Target, a GAF domain-containing protein from Halobacteriales: MGPVAYRDQIYEIFADPNTEFETQIKQALDLGTEYLNLSVGFFTRITDGTQKILHATGDHPLIQPGESCPLDEAYCRRTIAIDSQLAIEDAHASTEIPDTAIETFGLGAYIGAKVIVGGEVYGTACFADTEPREDPFVDAERFFVELIADSVGKPSNGGATNENSHSTKSG

Starting binder, a nanobody, with residues numbered sequentially along the chain: QVQLQESGGGLVQAGGSLRLSCAASGNSISTNSMGWYRQAPGKEREFVAAIARDDRAKYADSVKGRFTISRDNAKNTVYLQMNSLKPEDTAVYYCASINKKYWGQGTQVTVSS

This is the structural model for those sequences.
């Protein structure tokens, strides 16, 4: 399956009015682990210097829903500080990821994008593996991750329920 | 390179207790997250417990309330206290780094009924 097909599937996932938003996020994370060939996908809420895992796929024992850590120990600390995706092929060879984050989570490869809700940083959508990537993340992969982050930050299901009066507090 | 060595396994009656140790050499484990896994005959290796860098513990549902993971940074050692042991706990127990790059050789735990 090519990059365009994966991108189209993300659009289809988030456009489906019959699927709950939580389920759409889980489906997107599962699809992303397949496309990127990474073992972990996760979605975070970041508030007051704390990262909390809201959704996760994979079996990393410390990256599961409800787990939290100080942002200073998180891979995502840098991700929310930049305007584009953070793509790290090998965290041990990078200066972008604090040693404390590597010691906590043990991830070699990481790619993430910040999630914006209502113009404010809400959290991140991320994919990772304990093994580093041998090849760099390519633009299609970076765009794919950004698309998931944008889709999560723009609650499309809230807008799809117009049959009832449109003045609801969606998203 | 990190080397991990488990000890403390053995034969114990159901309802008994054992304490496993995982001594690390090479890198300090005082600042690293670590885990315990087990593999019973004919089964896939499964997660048992993890201890995060800041000492937060996570457990598999099957061992919650019976097992406690801890560590002693001065001794560079991680422990698994196993209480109220059941025959279903019979397995080879492995300690590992959180990234699963480093594994011990395993220690056999056998729980007789």

All the structures and binding outcomes described here were computed; none was measured in an experiment.

## Step 1: K58W and I98P

The variant of the starting design carrying K58W and I98P was predicted to bind the target far less tightly than the running best, which at this point was the starting design itself. Lys58, in CDR2, had formed a salt bridge with the target's Glu67, on a strand. Ile98, in CDR3, had sat against a greasy patch made by the target's His60, Pro61, Leu62 and Phe105. With both replacements in place, the modelling found no dependable placement for the nanobody, so there were no new contacts to read. A likely reason is that tryptophan carries no charge to pair with Glu67, while proline is smaller than isoleucine and stiffens the loop. The two effects cannot be separated here. The starting design stayed the running best.

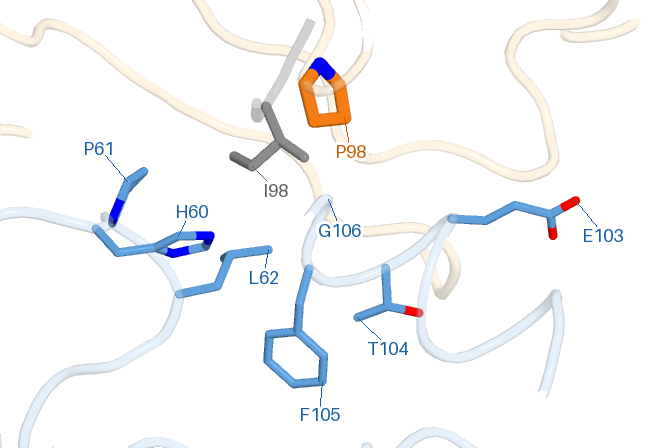
I98P, with the old side chain in gray, the new one in orange and the target's residues, including His60, Pro61, Leu62 and Phe105, in blue; the variant is laid onto the earlier design's pose. Only one of the repeated predictions is pictured each time, with dashes for its possible hydrogen bonds; the text follows the consensus of the predictions, so the two can differ.

## Step 2: S33A and I98V

For S33A together with I98V, the model expected binding to fall sharply. Ser33, in CDR1, had held the target's helix in two ways: its backbone hydrogen-bonded to the backbone of Glu103, and its side chain hydrogen-bonded to the backbone of Thr104. Ile98 had filled the patch around Pro61 and Phe105. The variant gave no trustworthy pose. Alanine has no hydroxyl, so the side-chain bond to Thr104 could not have been made, which probably contributed. Valine is still greasy and only one carbon shorter than isoleucine, so its share of the loss is harder to judge. The running best was unchanged.

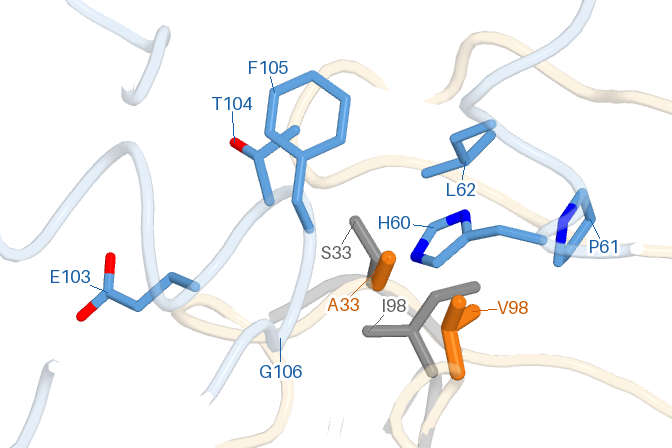
S33A and I98V laid onto the earlier design's pose, with the target's His60, Pro61, Leu62, Glu103, Thr104, Phe105 and Gly106.

## Step 3: A50F and A52L

Status of A50F with A52L: predicted affinity much diminished versus the running best. Both positions lie in CDR2, where two small alanines had rested against the loop of the target, Ala50 on Pro61 and Ala52 on Leu62. Phenylalanine and leucine are also hydrophobic, so the character of the contact was kept while its bulk grew a good deal. The model could not place this variant with confidence. The likeliest reading is that there was too little room for the added size, though the pair does not show which residue was the greater problem. The starting design remained the running best.

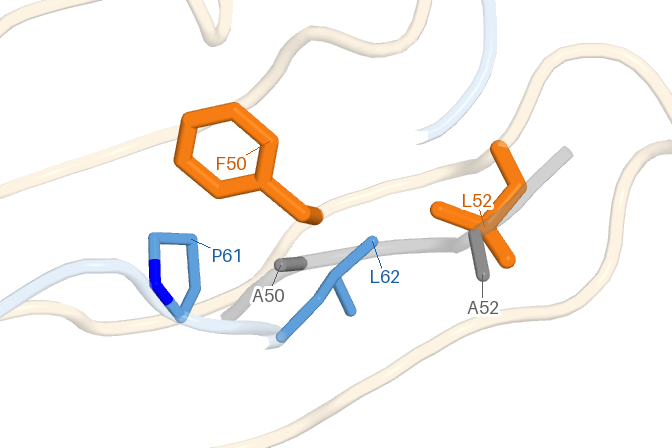
A50F and A52L beside the target's Pro61 and Leu62.

## Step 4: A52P and I98L

The variant with A52P and I98L was predicted to bind the target far less tightly than the running best. Ala52 had touched Leu62 on the target, and Ile98 had covered His60, Pro61, Leu62 and Phe105. Again no reliable pose emerged. Proline restricts the backbone, which may have disturbed CDR2. Leucine has the same number of carbons as isoleucine but branches at a different point, so size and greasiness alone would not predict a large loss from that replacement. The contacts leave the division of blame open, and the running best did not change.

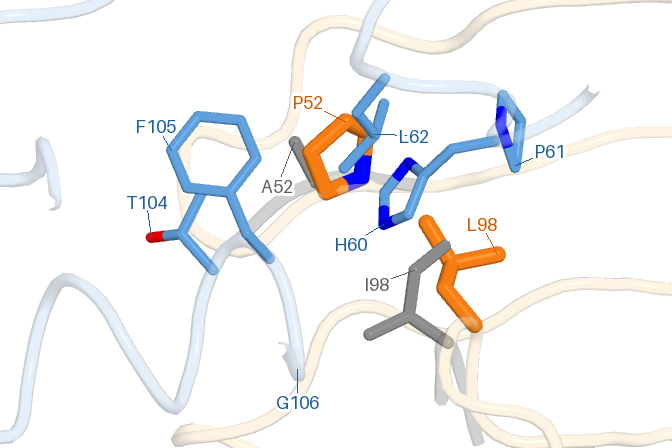
A52P and I98L laid onto the earlier design's pose, near the target's His60, Pro61, Leu62, Thr104, Phe105 and Gly106.

## Step 5: S33H and R53Q

For S33H with R53Q, the model expected binding to drop by a large margin. Arg53, in CDR2, had been the main charged anchor on the target's helices, with salt bridges to both Glu73 and Glu103 and further contact with Thr100 and Thr104. Ser33 had made its hydrogen bonds to Glu103 and Thr104 close by. The modelling did not settle on a position for the variant. Glutamine is polar but uncharged, so it could not have replaced the salt bridges, and histidine is much bulkier than the serine it displaced. Either change could have contributed to the loss. The running best stayed as it was.

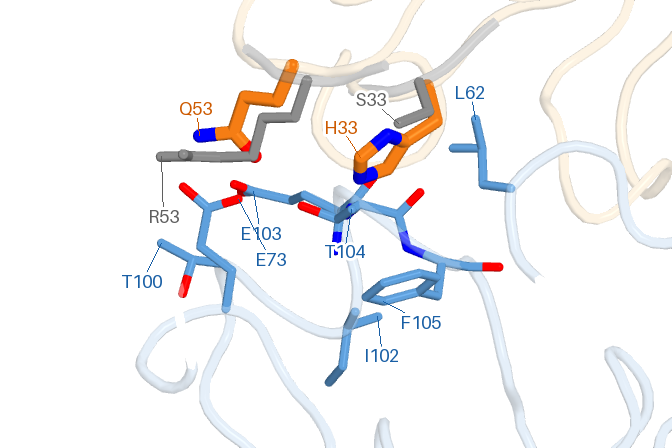
S33H and R53Q laid onto the earlier design's pose, with target residues including Glu73, Thr100, Glu103 and Thr104.

## Step 6: S33K and N99D

Status of S33K with N99D: predicted affinity strongly diminished versus the running best. Ser33 had the same two hydrogen bonds to the target's helix as before. Asn99, in CDR3, had lain against Gly106 and Thr130, both in loops of the target. No pose could be trusted for the variant. A positive charge near Glu103 might look attractive on paper, but lysine is far longer than serine, and that size is a plausible cause of trouble at a close contact. Aspartate is nearly the size of asparagine but adds a negative charge, and its separate effect is unknown. The starting design was still the running best.

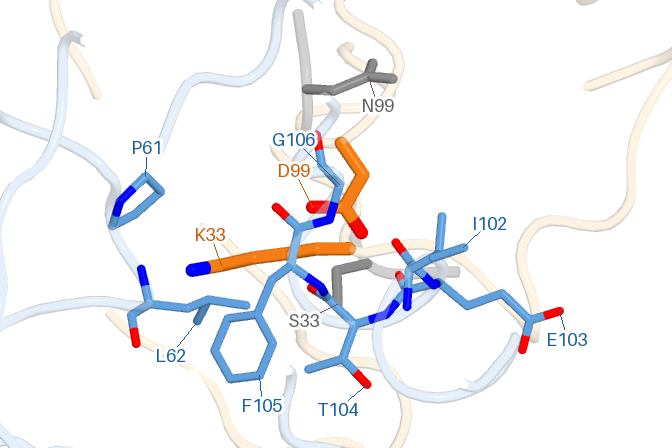
S33K and N99D laid onto the earlier design's pose, near the target's Glu103, Thr104, Phe105 and Gly106.

## Step 7: T31N and N99S

The variant with T31N and N99S was predicted to bind the target more tightly than the running best. Residue 31, in CDR1, had only grazed Glu103 as threonine and did the same as asparagine. At position 99, the shorter serine kept its contact with Gly106 but gave up the one with Thr130. Elsewhere, the binder's Asp54 no longer sat close to the target's Glu73, a pairing of two negative charges. Relief of that repulsion may have helped, though neither replacement can be credited on its own. The variant, with Asn31 and Ser99, became the new running best.

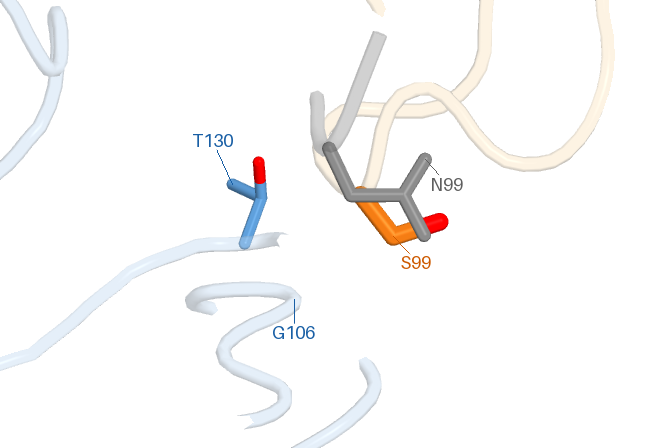
N99S beside the target's Gly106 and Thr130.

## Step 8: I98N and S99A

For I98N with S99A, the model expected binding to fall sharply. Ile98 still covered the patch formed by His60, Pro61, Leu62 and Phe105 in the running best, and Ser99 touched Gly106. The variant had no dependable pose. Asparagine is polar and a poor match for a greasy patch, which probably weighed against it. Alanine is close to serine in size but lacks the hydroxyl, and nothing here shows what it did by itself. The design from step 7 was retained.

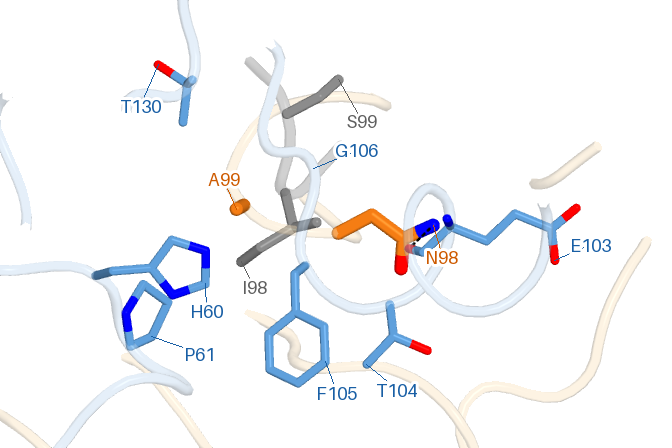
I98N and S99A near target residues including His60, Pro61, Phe105, Gly106 and Thr130.

## Step 9: I98S and S99Q

Status of I98S with S99Q: predicted affinity much diminished versus the running best. The contacts at stake were the same, the hydrophobic cover from Ile98 and the small contact of Ser99 with Gly106. Once more the model offered no placement worth reading. Serine is both smaller and more polar than isoleucine, so it would be expected to leave the patch poorly covered. Glutamine, meanwhile, put a longer side chain where a short one had fitted. The running best remained the step 7 design.

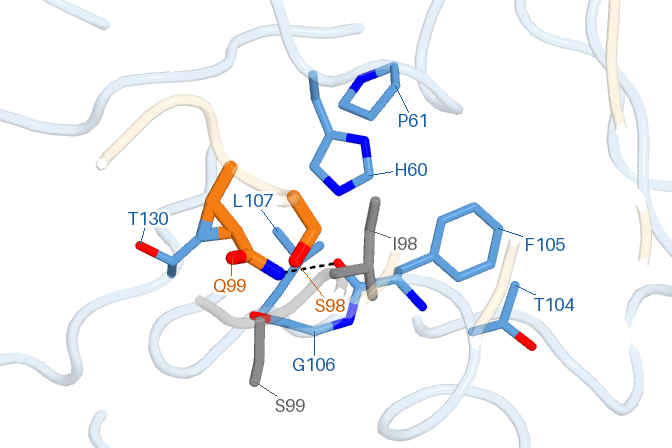
I98S and S99Q near target residues including His60, Pro61, Phe105, Gly106 and Thr130.

## Step 10: N31I and S99N

The variant with N31I and S99N was predicted to bind the target far less tightly than the running best. This time there was a pose to examine, but the nanobody had shifted. Asn99 regained contact with both Gly106 and Thr130, and Lys100 of the binder gained a salt bridge with the target's Asp59. Against that, Ile31 lost the slight touch on Glu103, and Ser33 lost its backbone hydrogen bond with the same residue. The loss of that bond on the helix may explain part of the result, and the extra contacts in CDR3 evidently did not make up for it in the model. The running best was kept.

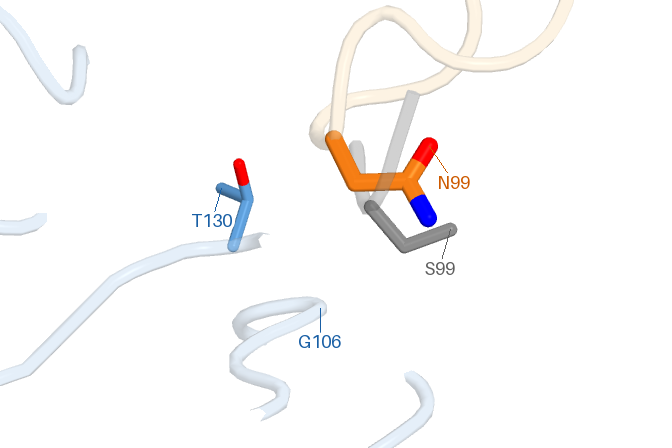
S99N beside the target's Gly106 and Thr130.

## Step 11: A57K and K101R

For A57K with K101R, the model expected binding to rise. Residue 57, in CDR2, had no lasting contact with the target either as alanine or as lysine. Residue 101, in CDR3, changed more: the lysine had made no lasting contact, whereas the arginine lay against His92, on a helix of the target. Arginine's longer side chain, with its flat end group, probably suits that contact with a histidine ring. The new contact makes K101R the more visible change, but A57K was not tested apart from it. Both replacements were carried forward in the new running best.

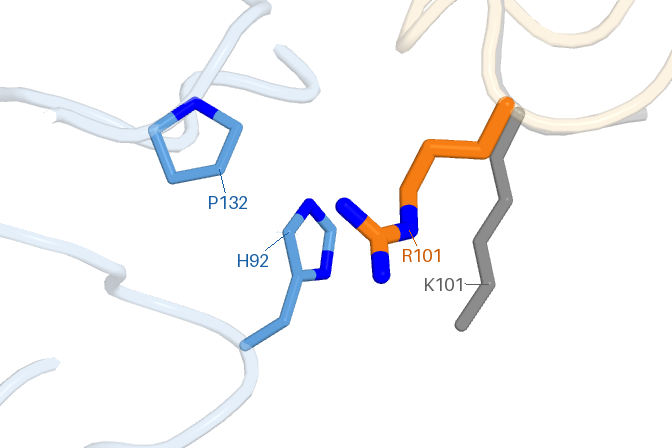
K101R beside the target's His92 and Pro132.

## Step 12: K58Y and S99R

Status of K58Y with S99R: predicted affinity greatly diminished versus the running best. Lys58 had its salt bridge with Glu67 and also touched Pro61, while Ser99 lay against Gly106. The variant yielded no confident placement. Tyrosine, like the tryptophan of step 1, is aromatic and uncharged, so it could not have kept the salt bridge. Arginine at position 99 was a large, charged side chain in place of a small one, and may have added to the loss. The step 11 design stayed in place.

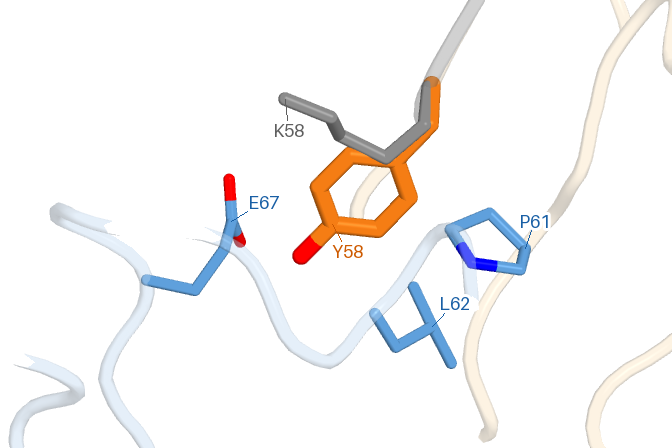
K58Y laid onto the earlier design's pose, with the target's Pro61, Leu62 and Glu67.

## Step 13: N31T and R101D

The variant with N31T and R101D was predicted to bind the target far less tightly than the running best. Thr31 made the same slight contact with Glu103 that Asn31 had. Asp101, however, hardly reached His92, where Arg101 had lain firmly against it. Two other contacts also went: Asn32 with Glu103, and Ile98 with Leu62. Aspartate is much shorter than arginine, which fits the lost contact with His92, though N31T was present too and may have played some part. The running best did not change.

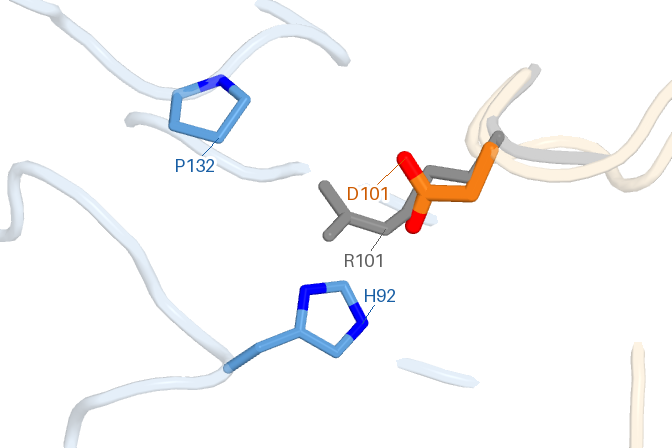
R101D beside the target's His92 and Pro132.

## Step 14: R56K and R101Q

For R56K with R101Q, the model expected binding to fall, by less than in the step before. Arg56, in CDR2, had a salt bridge with Glu67, and Lys56 kept one. Gln101 stayed against His92 and even gained a hydrogen bond to it. On contacts alone the variant looked at least as good, so they do not explain the loss. Both replacements did give up an arginine, whose larger end group may matter in ways that a list of contacts misses. The running best was retained.

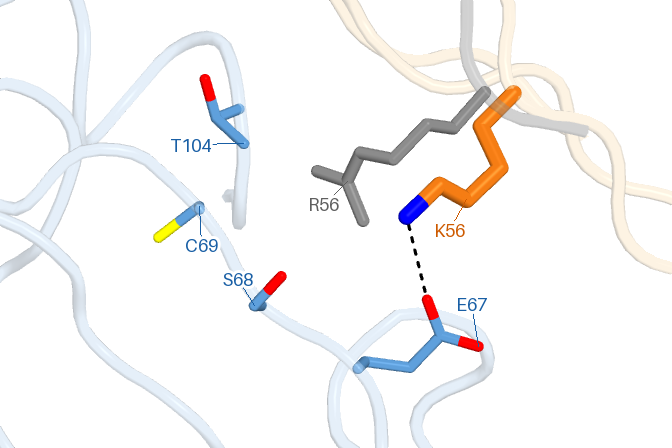
R56K near the target's Glu67, Ser68, Cys69 and Thr104.

## Step 15: N31S and R101L

Status of N31S with R101L: predicted affinity diminished versus the running best. Ser31 touched Glu103 as slightly as Asn31 had, and Leu101 still lay against His92. The listed contacts were therefore much the same before and after. Leucine is shorter than arginine and has neither its charge nor its polar end, which is a possible reason for the loss, but the contacts do not settle it. The step 11 design remained the running best.

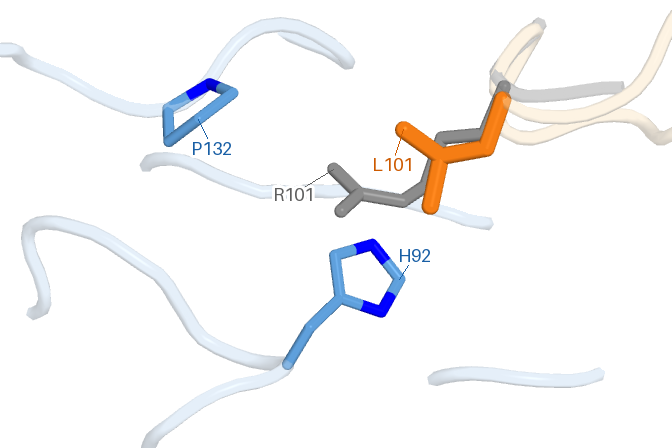
R101L beside the target's His92 and Pro132.

## Step 16: N32I and D54M

The variant with N32I and D54M was predicted to bind the target more tightly than the running best. Asp54, in CDR2, had again been close to Glu73, negative beside negative, and Met54 made no lasting contact there. Around it, Arg53 gained contact with Glu73 but lost Thr104, and Arg56 moved its salt bridge from Glu67 to Glu73. Ala52 came away from Leu62. In CDR1, Ile32 touched Glu103 more lightly than Asn32 had. Removing a negative charge beside Glu73 is the most plausible benefit, since two arginines then engaged that residue, but N32I was not isolated. Both replacements joined the running best.

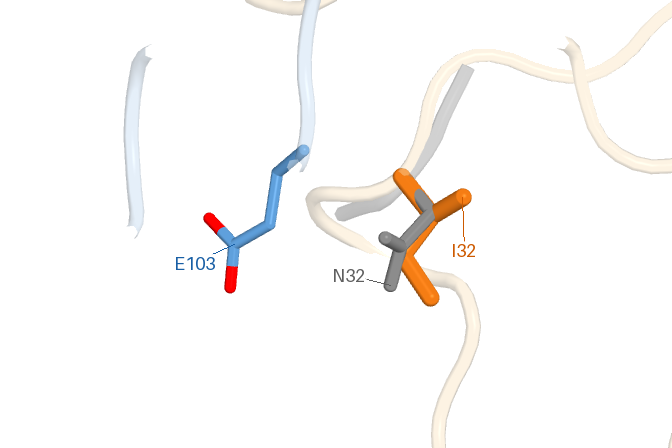
N32I beside the target's Glu103.

## Step 17: R53S and K58R

For R53S with K58R, the model expected binding to fall. Arg53 had held Glu73 and Glu103 by salt bridges; Ser53 managed only a hydrogen bond to Glu73. Arg58 kept the salt bridge with Glu67, and its side chain added a hydrogen bond to the backbone of Pro61. At the same time, Ile98 lost its contacts with Pro61, Leu62 and Phe105. Swapping a long, charged side chain for a short, neutral one at position 53 probably cost more than Arg58 brought in, though the pair was tested only together. The step 16 design stayed the running best.

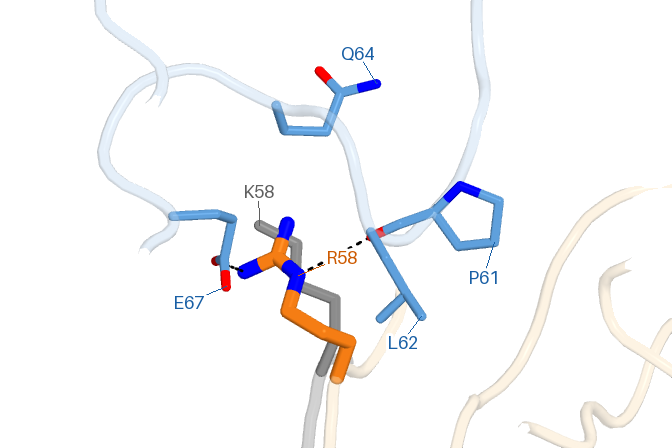
K58R near the target's Pro61, Leu62, Gln64 and Glu67.

## Step 18: A50I and R53Y

Status of A50I with R53Y: predicted affinity diminished versus the running best. Ile50 made more contact than Ala50 had, reaching Pro61 and Leu62, and the side chain of Lys58 gained a hydrogen bond to the backbone of Pro61. Tyr53 still lay against Glu73 and Thr100 but had no salt bridge with Glu73 or Glu103, and Ile98 lost Leu62. The missing positive charge at position 53 is a likely reason for the loss, as it could be for the other neutral residues tried there. The running best was unchanged.

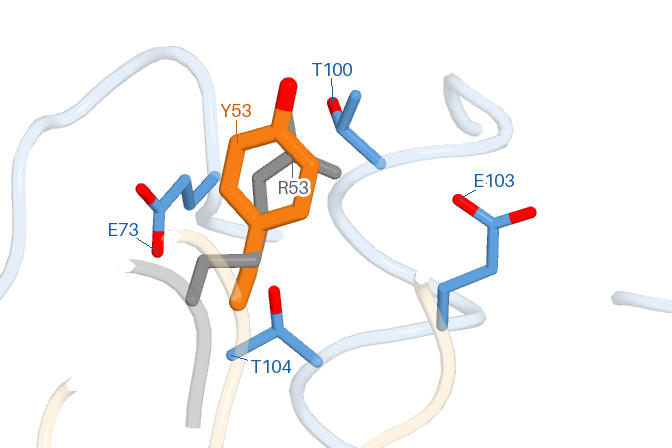
R53Y near the target's Glu73, Thr100, Glu103 and Thr104.

## The best design

The overall best was the step 16 design, which carried T31N, N32I, D54M, A57K, N99S and K101R. It was predicted to bind far more tightly than the starting design, and its interface was modelled with confidence.

Best design: QVQLQESGGGLVQAGGSLRLSCAASGNSISNISMGWYRQAPGKEREFVAAIARMDRKKYADSVKGRFTISRDNAKNTVYLQMNSLKPEDTAVYYCASISKRYWGQGTQVTVSS

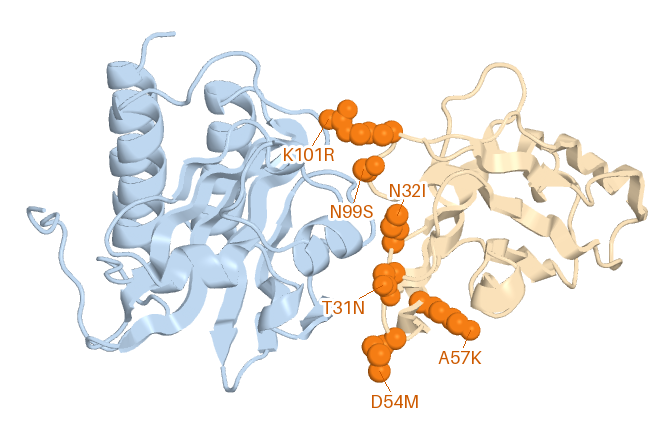
The whole final complex, with the target in pale blue, the binder in pale orange and the side chains that differ from the start as orange spheres.

## What this target wants from a binder

The predictions favor a positively charged CDR2 facing the target's acidic residues. Position 53 wants arginine, for Glu73 and Glu103: glutamine, serine and tyrosine all came with predicted losses, each alongside another replacement. Position 58 wants a positive charge for Glu67. Lysine served best, the neutral aromatics came with large losses, and arginine kept the salt bridge in a variant that still lost. Arginine is also the safer choice at position 56. A negative charge at position 54, close to Glu73, is best avoided.

Position 98 wants isoleucine against His60, Pro61, Leu62 and Phe105. Proline, valine, leucine, asparagine and serine all appeared in variants with large predicted losses, though never alone. Position 33 wants serine, small and able to hydrogen-bond to the helix at Glu103 and Thr104; alanine, histidine and lysine fared badly in combination.

Next to the Pro61 and Leu62 loop, positions 50 and 52 are best left as alanine, since none of the larger residues tried there came with a gain. Serine is favored at position 99, by Gly106, and arginine at position 101, by His92. Glutamine and leucine also touched His92 without a predicted gain, so contact there is not enough by itself. Positions 31, 32 and 57 touch the target little or not at all, and their own contributions remain unresolved.